# Mutations in a minibinder against ribosome-binding factor A

The target is ribosome-binding factor A from Buchnera aphidicola.

Target sequence: MLKGCHRAVKLERNLHKEIAIIIQQRLKDPRLNEFITISEVKLSLDLSYAKIFVTFLKEKNKKKIKLMLFVLQRSSSYIRSILNKNIYLRIVPKLFFIHDVSFLNGIFISKLIDKNMPS

Starting binder sequence: ESLRERYERLLAEYRRLVEEARKSGKASRETYAQLEVLESAASRKMNEKDLKERIRIARFGIRELRAKLAQ

Modelled complex:
Amino acid sequence: MLKGCHRAVKLERNLHKEIAIIIQQRLKDPRLNEFITISEVKLSLDLSYAKIFVTFLKEKNKKKIKLMLFVLQRSSSYIRSILNKNIYLRIVPKLFFIHDVSFLNGIFISKLIDKNMPS
Amino acid sequence: ESLRERYERLLAEYRRLVEEARKSGKASRETYAQLEVLESAASRKMNEKDLKERIRIARFGIRELRAKLAQ
Repeated sequence: MLKGCHRAVKLERNLHKEIAIIIQQRLKDPRLNEFITISEVKLSLDLSYAKIFVTFLKEKNKKKIKLMLFVLQRSSSYIRSILNKNIYLRIVPKLFFIHDVSFLNGIFISKLIDKNMPS
Repeated sequence: ESLRERYERLLAEYRRLVEEARKSGKASRETYAQLEVLESAASRKMNEKDLKERIRIARFGIRELRAKLAQ
């Protein structure tokens, strides 16, 4: 447990950095025509999966954001192949791209939380 | 069962678990963000490779949420 925490934190930092570079420099899909920012990387306990939280700083159209997420997820195998070359890992985790909607969905989530508040 | 039908069944199960988590106060922002990803993909035309990947993501989400609910 404790040994896994240090290794996981280092791996999360490396993944955060390398995936951001790959998205910026290597993905040429014209549907990805917006600056994509990685806000957080969360590794599963067994290090087999990584949740990659992304934001789209200049794009507000929800339909287009959903398309970009879909294209990113399709690119996960390509991104993993580059990670395998750039980061010396025995096993590169599978990547799940998630839109960081903490602000955009805050009103909806707040309504759900309000219904469940210990009121 | 087709791969599309399997994905839809898993998505329905994930929705059910999210509602259970909401009612028990165990749903998080991450829970709802994951649901949105699964819902968004369901509205898309997906080939076999896409569907297999989405099924894996859905199964992971179901396992994770079930573990939260068991705590």

All structures and binding outcomes here are computed predictions, and none has been checked by experiment.

## R22H and E30I

For the R22H/E30I mutant, predicted binding to the target deteriorates sharply. Binder R22, in helix 1, has no stable contact with the target. Binder E30, in helix 2, forms salt bridges with target K42 and K51 and lies against K51 and F53. The mutant cannot be placed reliably on the target. Losing the acidic side chain is the likelier cause, although this pair does not separate the mutations.

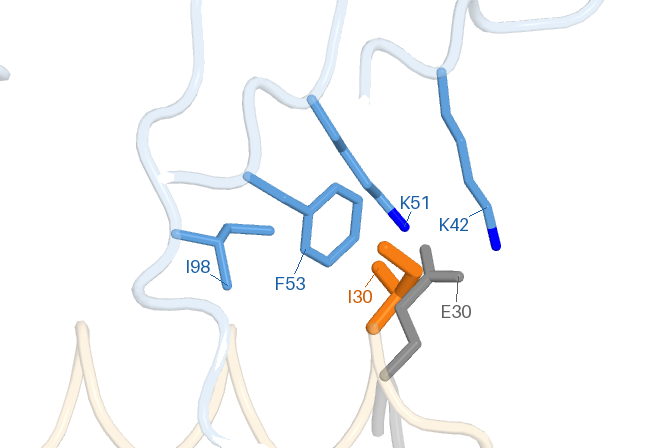
E30I is overlaid on the earlier design's pose, with the old side chain gray, the new one orange, and target K42, K51, F53 and I98 blue. The close-ups each come from a single predicted structure, whose polar contacts are dashed; the text goes by what most predictions agree on, which may be fewer bonds.

## Y32F and Q34N

Modelled binding after Y32F and Q34N falls far below that of the starting design. Both sit in binder helix 2, where Y32 has no persistent target contact and Q34 only grazes target I98. The mutations remove a hydroxyl and shorten an amide side chain, yet leave no dependable binding mode. The sparse original contacts do not explain so large a loss.

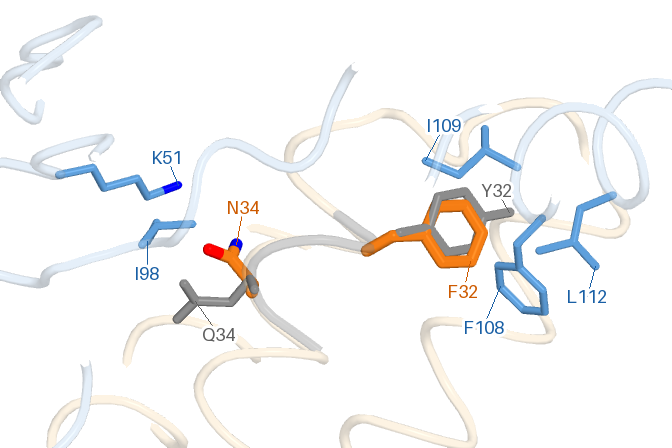
Y32F and Q34N are overlaid on the earlier design's pose, near target K51, I98, F108, I109 and L112.

## K45Q

With K45Q installed, the design is expected to be an inferior binder. K45 lies in the binder loop between helices 2 and 3 and only brushes target F70. Glutamine removes its positive charge, and the mutant's position on the target becomes uncertain. That marginal contact offers no clear reason for the decline.

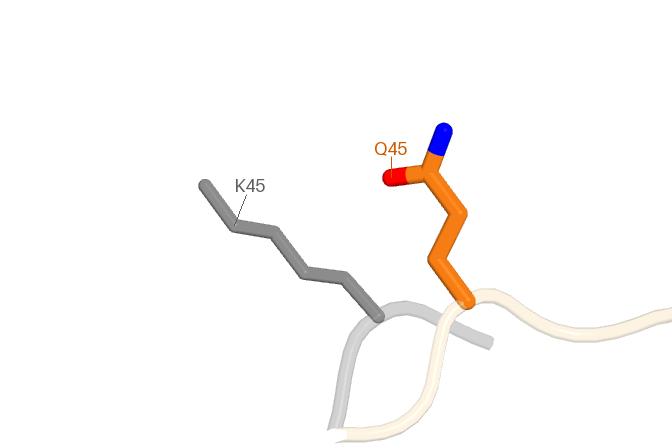
K45Q is shown with no target residue close enough to be drawn.

## E30I

E30I alone strongly disfavors predicted binding, and no well-defined complex emerges. Isoleucine could in principle pack against target F53, but it cannot pair with target K42 and K51. This suggests that these strand lysines need an acidic partner. The mutation is also sufficient to produce a large loss without R22H.

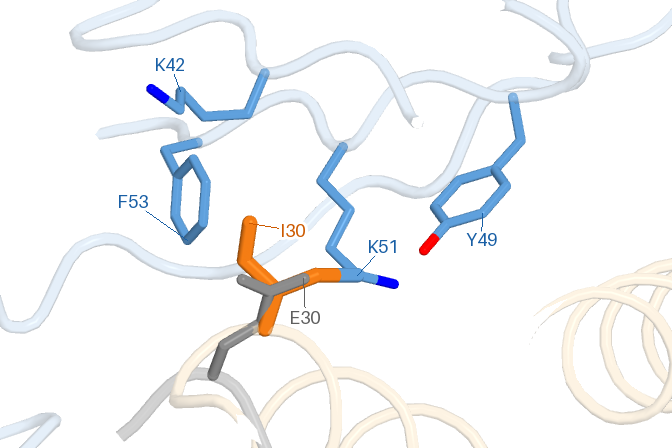
E30I is shown with target K42, Y49, K51 and F53.

## R54L

Should R54L be adopted, the target is predicted to be held much more weakly. R54, in binder helix 3, rests against F70 and Q73 on a target helix. The leucine mutant has no reliable placement. A shorter, branched hydrocarbon apparently cannot replace the reach or the charged tip of arginine.

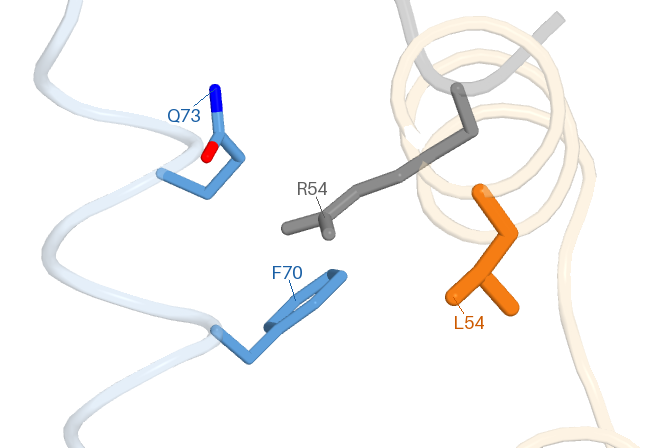
R54L is shown beside target F70 and Q73.

## K45L and R56M

For the K45L/R56M mutant, computed binding deteriorates greatly. Binder K45 has only a glancing contact with target F70, while R56 in helix 3 sits near the like charge of target K94. Methionine should relieve that repulsion, but the mutant yields no trustworthy complex. The contacts do not account for this, and neither mutation can be singled out.

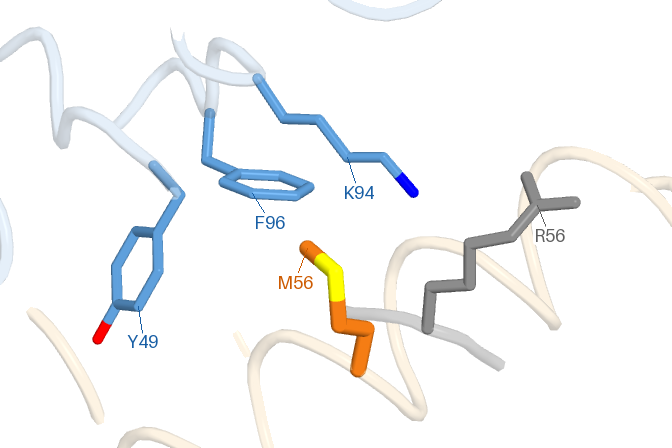
R56M is shown with target Y49, K94 and F96.

## I57M

Modelled binding after I57M rises far above that of the starting design. In binder helix 3, both the old isoleucine and the new methionine pack against target Q73 and F96. Because the partners are unchanged, the gain may come from a longer, unbranched side chain fitting the same surface more closely. I57M is carried forward in the best design so far.

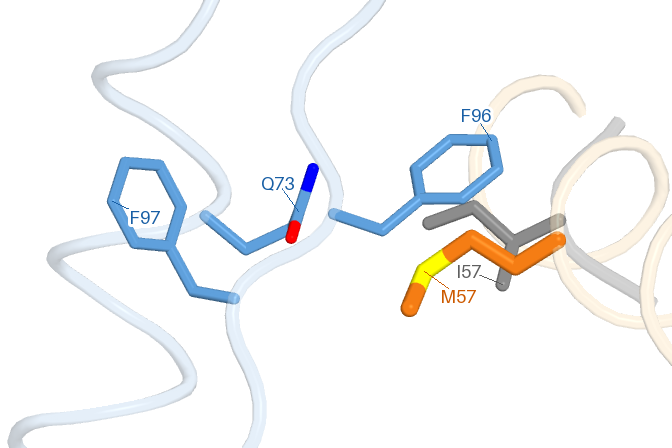
I57M is shown with target Q73, F96 and F97.

## S40T and R54A

With S40T and R54A installed, the design is predicted to be a far poorer binder than the best design so far. Binder S40, in helix 2, lies against target K66, and binder R54 now lies against target Q73. Threonine adds a methyl branch, while alanine removes most of the arginine side chain. The resulting complex is too uncertain to interpret, and either mutation could contribute.

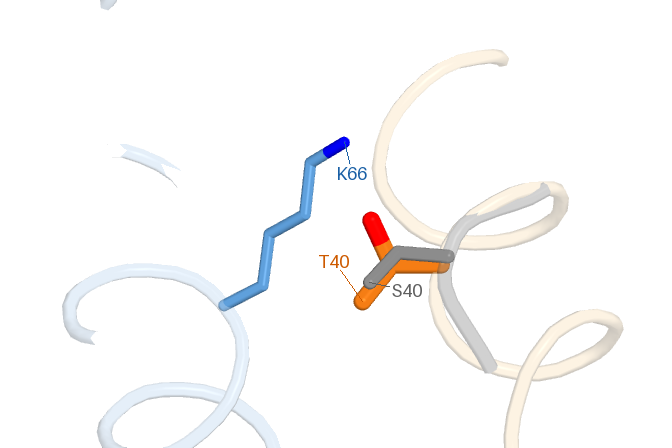
S40T is overlaid on the earlier design's pose beside target K66.

## R54A

R54A on its own heavily disfavors modelled binding and leaves the binder without a settled position. A methyl group is unlikely to reproduce the packing of arginine against target Q73. The preceding loss therefore does not require S40T, whose own effect remains unknown.

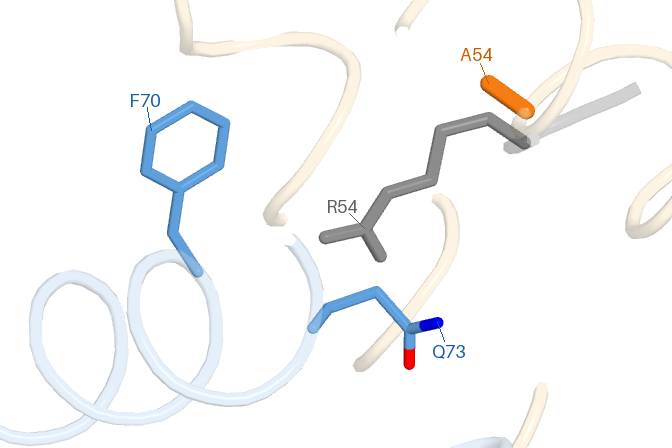
R54A is shown beside target F70 and Q73.

## D50V

Should D50V be adopted, the expected hold on the target is much weaker. D50, in binder helix 3, packs against target R74 and forms a salt bridge with it. Valine is similar in size but uncharged, and no credible bound arrangement results. As at binder position 30, the likely cost is a basic target residue left without its acidic partner.

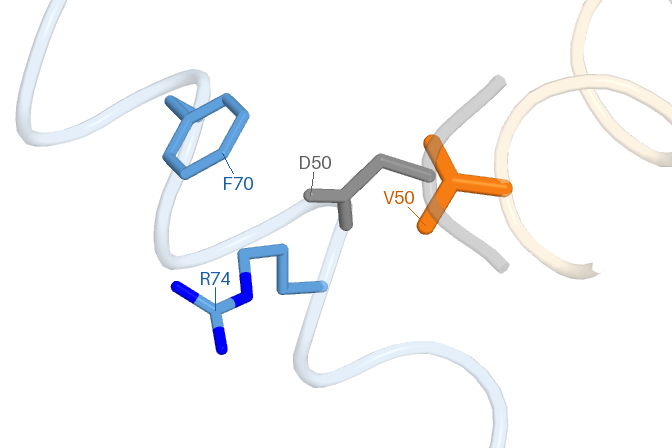
D50V is shown with target F70 and R74.

## R44W

For the R44W mutant, predicted binding deteriorates. Binder loop residue R44 lies against target L67 and F70. Tryptophan keeps these partners and adds target K66, but binder E36 loses its own packing against K66. The bulky indole may gain its contact at the expense of the surrounding fit.

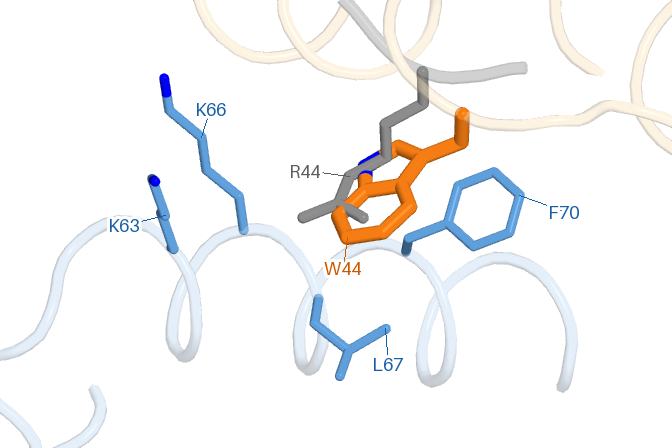
R44W is shown with target K63, K66, L67 and F70.

## R54S

Computed binding after R54S drops far below that of the best design so far, and the binding mode is unresolved. Serine is polar but probably too short to lie against target Q73 as arginine does. Leucine, alanine and serine all fare badly here, which suggests a need for the length of arginine, its charge, or both.

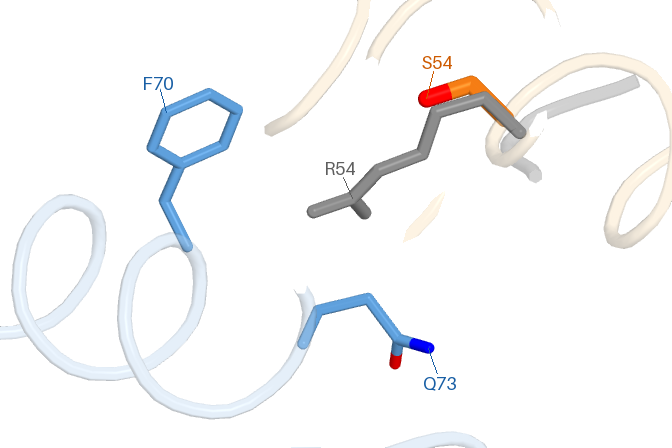
R54S is shown beside target F70 and Q73.

## E36I

With E36I installed, the design is modelled as a weaker binder. E36, in binder helix 2, packs against target K66, whereas isoleucine only skims target I109 and L112. A negative charge near the lysine is exchanged for little hydrophobic contact. Isoleucine also branches close to the backbone, which may suit this helical site poorly.

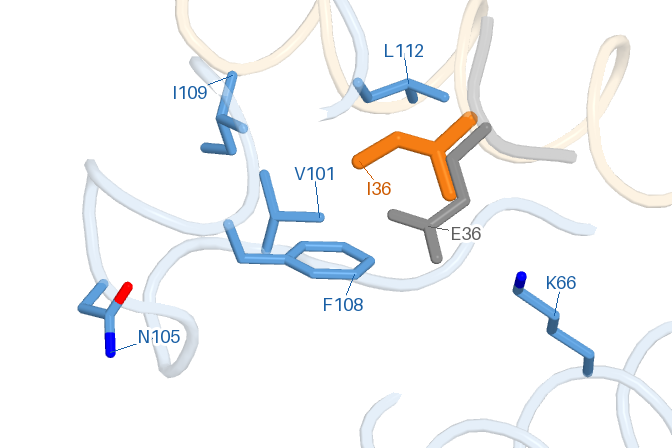
E36I is shown with nearby target residues, including K66, I109 and L112.

## E36D and R44F

Together, E36D and R44F favor predicted binding. Binder D36 stays acidic but gives up the packing of glutamate against target K66 and has no lasting contact. Binder F44 retains target L67 and F70 and adds K66.

Tryptophan reaches the same residues yet fares worse, so the smaller ring may fit better, or the shorter residue at position 36 may leave room for it. Neither mutation is tested alone, and both are carried forward alongside I57M.

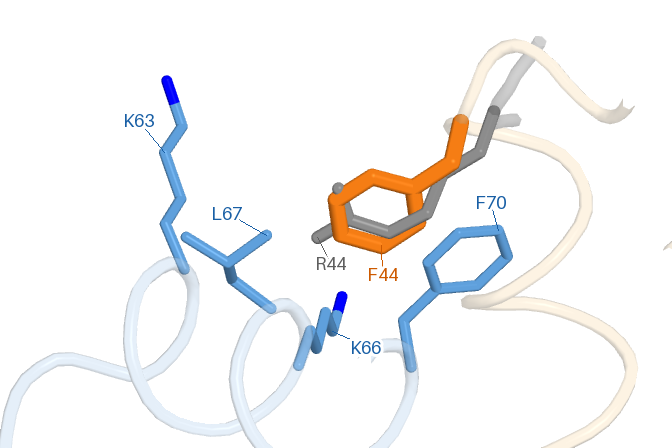
R44F is shown with target K63, K66, L67 and F70.

## E39A and A41D

Should E39A and A41D be adopted, the target is predicted to be held more weakly. Binder E39 has no regular partner, and its alanine replacement just reaches target N116. Binder position 41 grazes target F70 as either alanine or aspartate.

Elsewhere, binder R29 gains a hydrogen bond to the backbone of target S102, while binder L35 and D36 gain packing against target N116 and L112, respectively. These additions do not explain a decline. A carboxylate beside the nonpolar F70 ring may be costly, but its effect is not isolated.

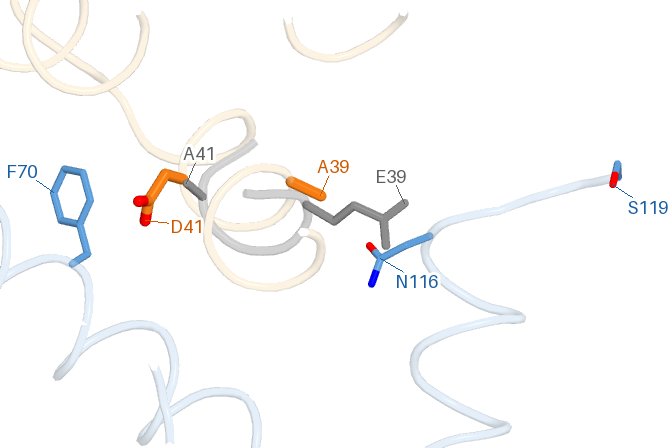
A41D and E39A are shown with target F70, N116 and S119.

## G61F

Modelled binding after G61F moves upward relative to the best design so far. G61, in binder helix 3, makes no consistent target contact, whereas phenylalanine packs against target F96 and I98. The ring probably fills unused space over this hydrophobic strand, and replacing glycine may also steady the helix.

The gain comes despite the loss of a salt bridge from binder R63 to target D46 and a hydrogen bond from binder E64 to target Y49. G61F is carried forward.

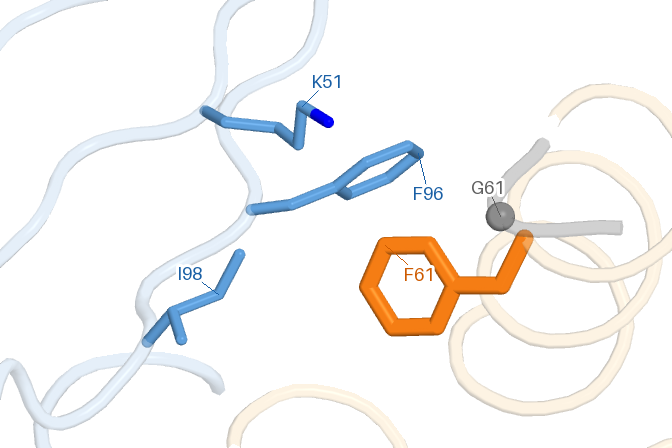
G61F is shown with target K51, F96 and I98.

## D36M

With D36M installed, the design is expected to be a roughly equivalent binder. In the best design so far, binder D36 makes only faint contact with target K66, and methionine makes similarly faint contact with target L112. Position 36 appears peripheral in this design and does not seem to need a negative charge. The mutation is not kept.

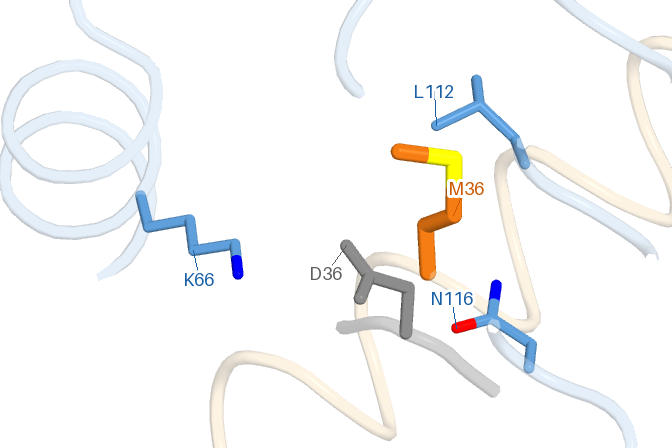
D36M is shown with target K66, L112 and N116.

## E36D, R44F, I57M and G61F combined

The best design overall carries E36D, R44F, I57M and G61F. It is predicted to bind far better than the starting design, and its interface is modelled with confidence.

Final binder sequence: ESLRERYERLLAEYRRLVEEARKSGKASRETYAQLDVLESAASFKMNEKDLKERIRMARFFIRELRAKLAQ

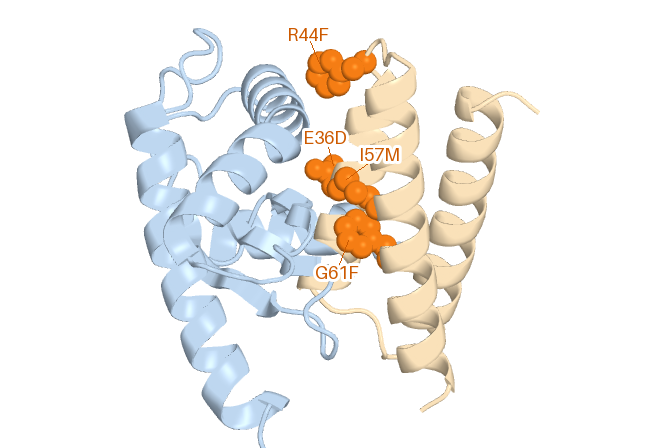
The final complex is shown with the target pale blue, the binder pale orange, and the side chains changed by E36D, R44F, I57M and G61F as orange spheres.

The predictions favor a binder that covers the target's hydrophobic strand surface with well-fitted nonpolar side chains. Binder M57 lies against target Q73 and F96, and binder F61 against target F96 and I98, each supported by a single mutation. On the target helix, K66, L67 and F70 accept phenylalanine at binder position 44, at least together with D36.

Around this packing, the predictions favor acidic residues at binder position 30, facing target K42 and K51, and position 50, facing target R74. They also favor arginine at position 54, against target Q73. Other modelled contacts are untested by mutation, including binder F60 with target Y49 and F96, binder E53 with target Q73 and S76, and binder E64 with target K51.

The predictions disfavor hydrophobic replacements for binder E30 or D50, shorter neutral residues at position 54, and the single mutations R44W and E36I. Binder K45 and the Y32/Q34 pair also warrant caution, since mutating them weakens predicted binding even though they have little target contact in the starting design.